The target is an ASCH domain-containing protein: MSKAVLISIRPKWCELIANGTKTVEVRKSRPKLHTPFKCYIYCTQPRYPHEDYIETDYPKPQFYGGGKVIGEFECYDTVHLLRFGGSVSPERYGICLPDWSVVPADEIFDDACLTRDAAEAYLGGREGWAWRISGLRIYDKPRALSTLCRPYECDDCDAKWATDCNACHDKGKIKRPPQSWRYVEVT

The starting design is a 65-residue minibinder: MTLEEFFKIRDKAIDELGLSELFDAMWKEEDADSPNRIKLSKKIEKYFIKHGYSKEEFDEAKPYL

This is the structural model for those sequences.
Amino acid sequence: MSKAVLISIRPKWCELIANGTKTVEVRKSRPKLHTPFKCYIYCTQPRYPHEDYIETDYPKPQFYGGGKVIGEFECYDTVHLLRFGGSVSPERYGICLPDWSVVPADEIFDDACLTRDAAEAYLGGREGWAWRISGLRIYDKPRALSTLCRPYECDDCDAKWATDCNACHDKGKIKRPPQSWRYVEVT
Amino acid sequence: MTLEEFFKIRDKAIDELGLSELFDAMWKEEDADSPNRIKLSKKIEKYFIKHGYSKEEFDEAKPYL
Repeated sequence: MSKAVLISIRPKWCELIANGTKTVEVRKSRPKLHTPFKCYIYCTQPRYPHEDYIETDYPKPQFYGGGKVIGEFECYDTVHLLRFGGSVSPERYGICLPDWSVVPADEIFDDACLTRDAAEAYLGGREGWAWRISGLRIYDKPRALSTLCRPYECDDCDAKWATDCNACHDKGKIKRPPQSWRYVEVT
Repeated sequence: MTLEEFFKIRDKAIDELGLSELFDAMWKEEDADSPNRIKLSKKIEKYFIKHGYSKEEFDEAKPYL
């Protein structure tokens, strides 16, 4: 059984990923998967028309991505974001290096296209995870959620859905976007 | 709506509805689509709707709840 992640991302950040500017996605958790793992990008539906326009670098396609799966990437590393400081300097986010020293997370936030204030507000002073992006593929045309399926859980088809089970395949199709992210079957 | 506006309203909802323990429980879970996250998002969505925001506004920002 090969699990991947389907991750919901706002249109503006989808555009930054698609044009190579954003190479990190910051989330509150990480999946229980060994890196590298495959991620499918669901672009959320915005409130106003045309806010889901995704512009990539010429000559690559430009499209409206809202409500669609626009591409995929491999997450090759998940970096733990932790709090440090607070004795002689204000407490802030950092990352732990292999030598156990902690350095500021500023480069990670730059790569995520996040200001420090936005990261602080999002994470609320709690620990989080930076998902590093590689192997980006933006589709020529956005795809429907139903091209993806829930992970196979059928012990004699009791677990409902999987791409590898003919009896359950169409019933396992993803019909609603994940709230933040979810496991899906690799296609 | 900006994510900063979303976070302010989220925090108001958590405070007014007494959801601090559920919010903390969501952070301890390793799966983003956990029962506690789903439960929390439904309660906060109702709060958003009650206070004049659309489902579309909530859904657009919901990945960062």

The site is rich in positive charge, with target R10, K28, K32, R47 and R126 all meeting the binder. It also includes a hydrophobic patch around target W13, A121, Y122 and L123, and a stretch of loop and strand from target P178 to R182. The binder approaches it with four helices and their adjoining loops. Every structure and outcome here comes from computation, and none has been measured.

## Candidate 1: K62L

Binder K62, in helix 4, rests against target Q179. Is binding enhanced by K62L?

Result: Yes, predicted binding is enhanced, and K62L enters the working design.

Leucine keeps that contact, while binder R37 gains a hydrogen bond to target Q179 and binder D33 pairs its backbone with that of target W181. Shedding a positive charge near such a basic site may help.

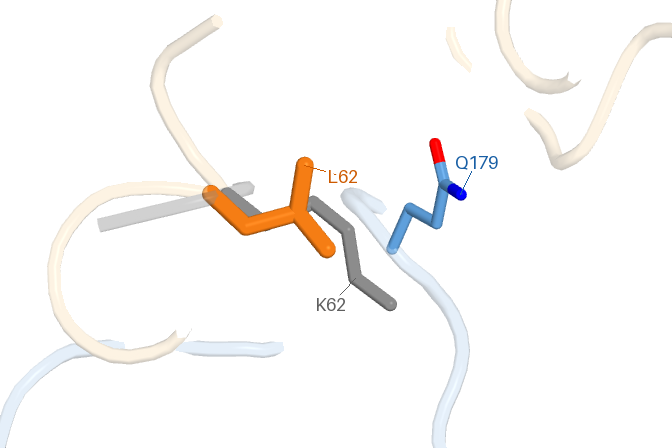
K62L beside target Q179, with the old side chain in gray, the new one in orange and the target in blue. Only one of the repeated predictions is pictured each time, with dashes for its possible hydrogen bonds; a bond that most other predictions lack is treated as absent in the text.

## Candidate 2: E57D

Binder E57, in helix 4, forms a salt bridge with target R47. What does E57D do to the interaction?

Result: Nothing notable. The modelled interaction holds, and the working design keeps E57.

Aspartate makes the same salt bridge, suggesting that either acid is long enough here.

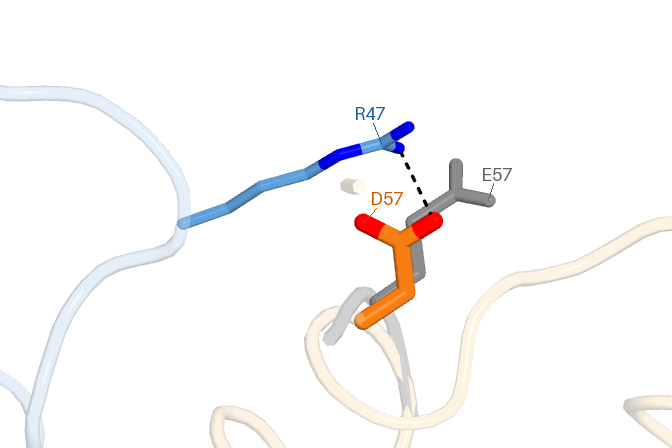
E57D beside target R47.

## Candidate 3: D31F

Binder D31, in the loop after helix 2, hydrogen-bonds to target S180 and, through its backbone, to target S29. It also touches target W181. What consequence does D31F have for binding?

Result: Predicted binding becomes much weaker, so D31 stays.

The candidate cannot be placed reliably on the target. A bulky ring probably fits poorly where a small acid makes polar contacts.

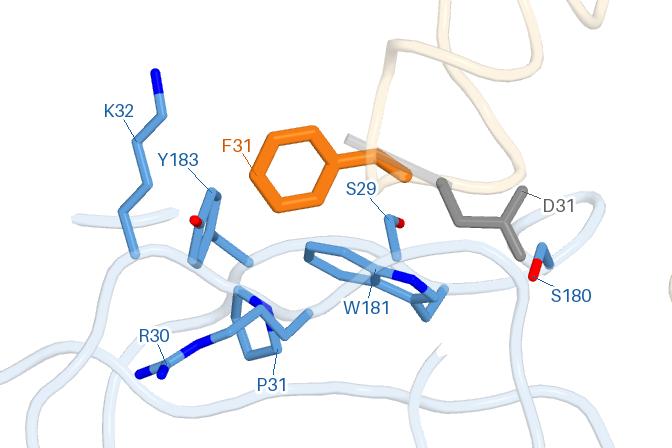
D31F overlaid on the working design's pose, near target S29, K32, S180 and W181.

## Candidate 4: F7M+A61F

Binder F7, in helix 1, lies against target A121 and Y122, while binder A61, in helix 4, has no consistent partner on the target. What happens if we go with F7M+A61F?

Result: Predicted binding improves, and both mutations are carried forward.

Methionine keeps the helix 1 contacts, and the new phenylalanine reaches target R10. A ring against arginine is a plausible gain, but neither mutation is tested alone.

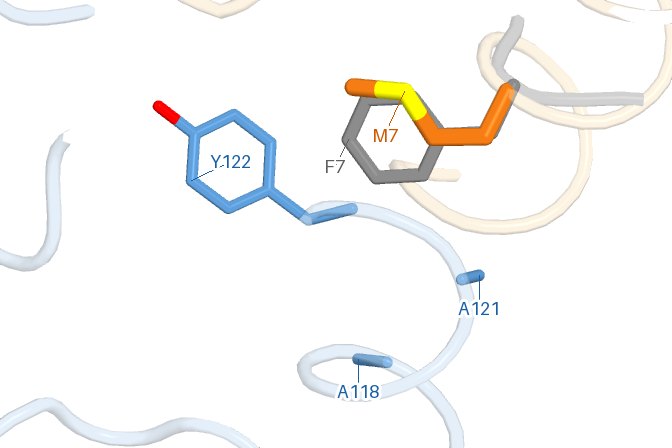
F7M beside target A118, A121 and Y122.

## Candidate 5: P63Q

Binder P63, in the tail after helix 4, touches target S8 and makes a backbone hydrogen bond to target S180. Does P63Q enhance binding?

Result: No, computed binding is greatly diminished, and P63 stays.

Glutamine only grazes the site, and binder R10 loses its hydrogen bonds to the backbone of target A121 and Y122. Proline's rigid ring may hold the tail in a shape that fits.

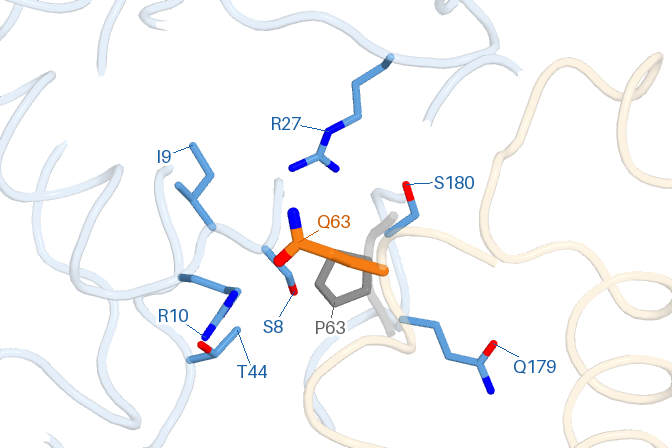
P63Q among target S8, R10, T44 and S180.

## Candidate 6: W27R+E60D

Binder W27, in helix 2, sits against target K28, L123 and R126 and hydrogen-bonds to the backbone of target E127. Binder E60, in helix 4, forms a salt bridge with target R10. What does W27R+E60D do to the interaction?

Result: It loosens the predicted interaction, and neither mutation is kept.

Arginine retains the hydrogen bond but loses target L123 and brings a positive charge close to target K28. The shorter aspartate gives up the salt bridge. Either change could be responsible.

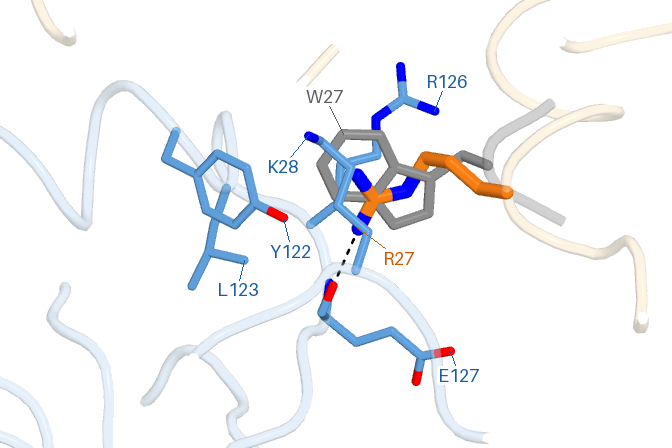
W27R among target K28, L123, R126 and E127.

## Candidate 7: W27Y

This time only binder W27 changes, at its seat among target K28, L123, R126 and E127. What consequence does W27Y have?

Result: Modelled binding becomes much weaker, so tryptophan remains.

Tyrosine still meets target K28 and R126, but misses L123 and the bond to E127. Arginine also misses target L123, which suggests that tryptophan's broad double ring is needed to span this surface.

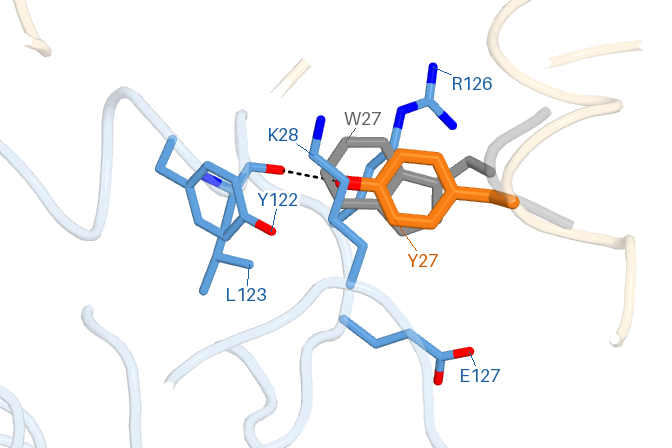
W27Y among target K28, L123, R126 and E127.

## Candidate 8: I38P+S41V

In binder helix 3, I38 just brushes target Q179, and S41 hydrogen-bonds to it. What happens to binding with I38P+S41V?

Result: It is predicted to be roughly unchanged, and the working design stays as it is.

Proline remains at the fringe, and valine replaces the hydrogen bond with packing. The binder's loop gains contacts at E30 and D31 but loses them at D33, so the effects may cancel.

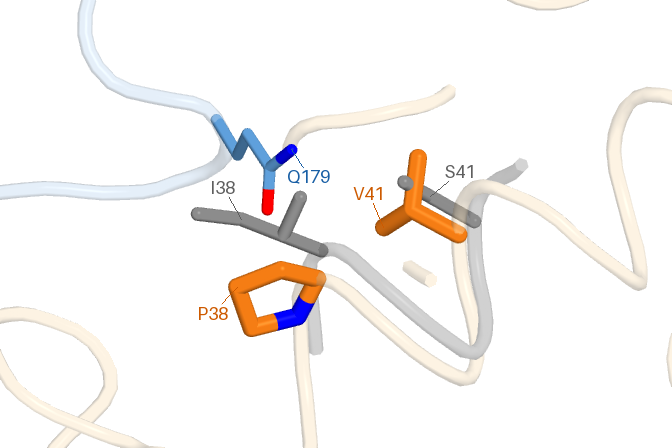
I38P+S41V beside target Q179.

## Candidate 9: W27P+L62F

Binder W27 covers target K28, L123 and R126, while binder L62 touches target Q179. Is binding enhanced by W27P+L62F?

Result: No, predicted binding is sharply diminished, and both mutations are dropped.

No trustworthy bound arrangement emerges. Proline removes the large ring and may distort helix 2, though the bulkier phenylalanine could also contribute.

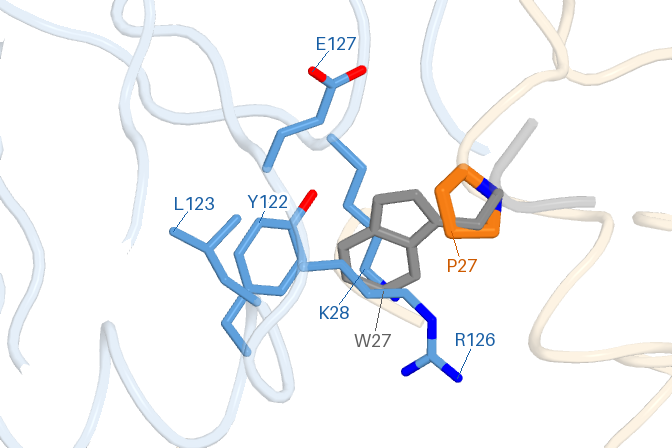
W27P among target K28, L123, R126 and E127.

## Candidate 10: F23Q+Y64I

Binder F23, in helix 2, leans on target R126. In the tail, binder Y64 nestles among target R10, W13, R27 and Y122, with hydrogen bonds that include target E25 and R27. What does F23Q+Y64I do to the interaction?

Result: It greatly loosens the computed interaction, and the pair is set aside.

Glutamine stays against target R126 and adds a hydrogen bond. Isoleucine touches only target R10 and Y122, with none of tyrosine's hydrogen bonds. That loss is a plausible cause, but this candidate cannot separate the two mutations.

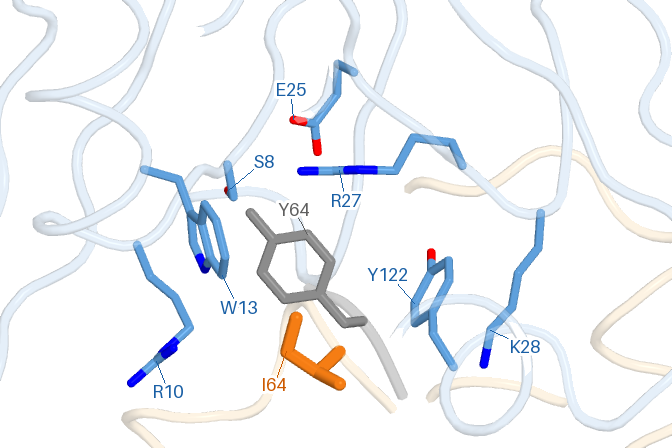
Y64I among target R10, W13, E25, R27 and Y122.

## Candidate 11: E60Y

Binder E60 pairs with target R10, but also lies near the negative charge of target E51. What consequence does E60Y have for binding?

Result: Binding is expected to become much weaker, so E60 stays.

Tyrosine lies against target R10 and R47 but cannot form a salt bridge. The aspartate tried earlier loses that bridge too, suggesting that both charge and reach matter.

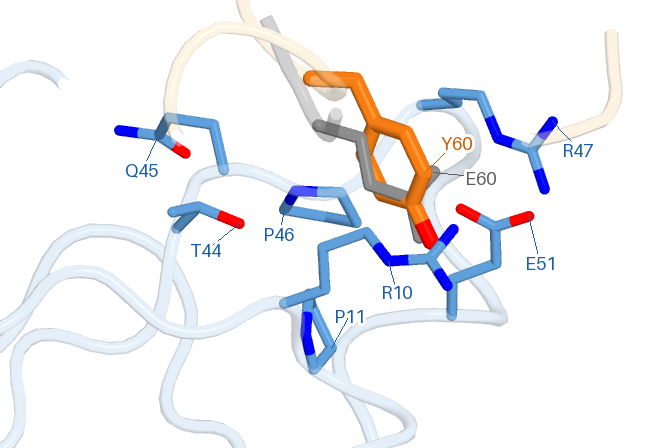
E60Y near target R10, R47 and E51.

## Candidate 12: S41F

Binder S41 offers a hydrogen bond to target Q179 from helix 3. What happens if we go with S41F?

Result: Predicted binding gets much weaker, and serine is retained.

The modelled complex is too uncertain to show contacts. Since valine is tolerated alongside I38P, the ring's bulk is a likelier problem than the missing hydroxyl.

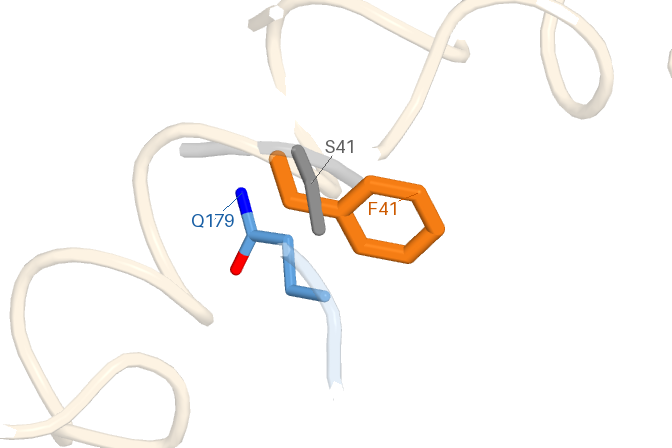
S41F beside target Q179.

## Candidate 13: L3F

Binder L3, near the start of helix 1, touches target W13. Does L3F enhance binding?

Result: Yes, modelled binding is enhanced, and L3F joins the working design.

Phenylalanine keeps target W13 and extends to L114, A118 and Y122. The larger ring appears to fill a hydrophobic patch that leucine only partly covers.

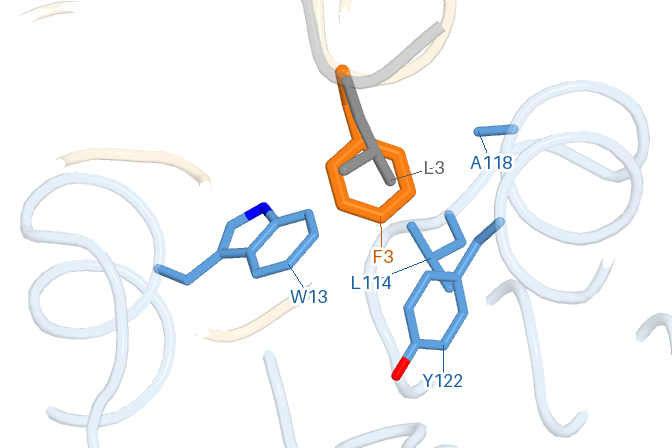
L3F among target W13, L114, A118 and Y122.

## Candidate 14: Y64M

Binder Y64 sets its ring among target R10, W13, R27 and Y122 and hydrogen-bonds to target E25 and R27. What does Y64M do to the interaction?

Result: It loosens the predicted interaction, so Y64 stays.

Methionine still contacts target R27 and Y122 and keeps a backbone bond to target K28, but the side-chain hydrogen bonds vanish. Binder F3 also loses target W13 and L114. Like isoleucine, methionine seems unable to replace both a ring and a hydroxyl.

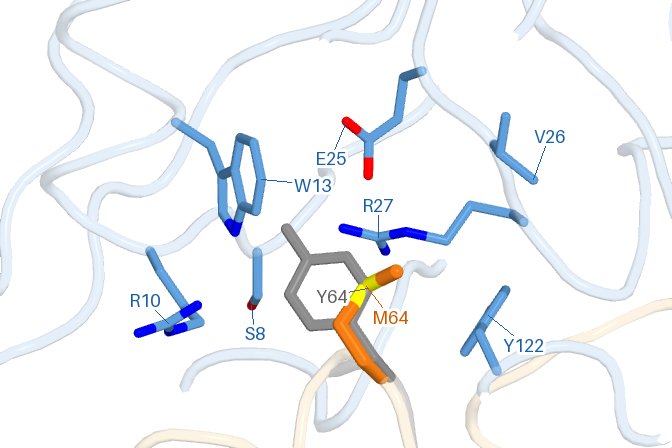
Y64M among target R10, W13, E25, R27 and Y122.

## Candidate 15: P63E

Binder P63 now rests on target S8 and T44, with its backbone bonded to target S180. What consequence does P63E have?

Result: Computed binding becomes much weaker, and proline remains.

Glutamate keeps target S8 and S180 and bonds to the backbone of target R10, but loses target T44. Binder E60 also stops packing against target R10. As with glutamine, a more flexible tail is a likely explanation.

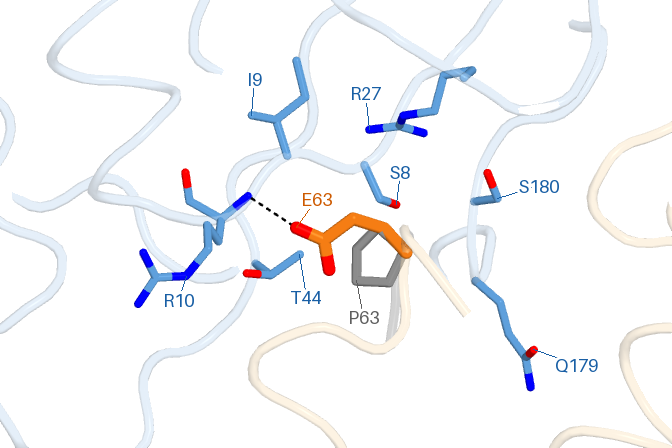
P63E among target S8, R10, T44 and S180.

## What this target wants

The best design carries L3F+F7M+A61F+K62L: MTFEEFMKIRDKAIDELGLSELFDAMWKEEDADSPNRIKLSKKIEKYFIKHGYSKEEFDEFLPYL

Its complex is confidently modelled, and it is predicted to bind far better than the starting design.

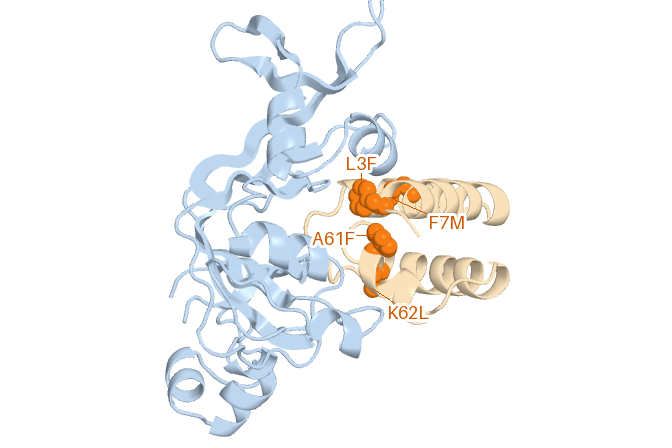
The final complex, with the target in pale blue, the binder in pale orange and the mutated side chains as orange spheres.

The predictions favor an interface built on three aromatic binder residues. F3 covers the hydrophobic patch around target W13 and Y122, W27 spans target K28, L123 and R126, and Y64 combines ring packing with hydrogen bonds to target E25 and R27. Around them, the binder does best with a rigid P63, an E60 that reaches target R10, and a small, polar D31. The predictions also favor binder L62 over lysine, and M7 with F61 as a pair, while either acid serves at position 57.

They argue against bulky rings at binder positions 31, 41 and 60, flexible replacements for P63, and aliphatic substitutes for Y64. Even swapping one aromatic for another, as in W27Y, can carry a large predicted cost.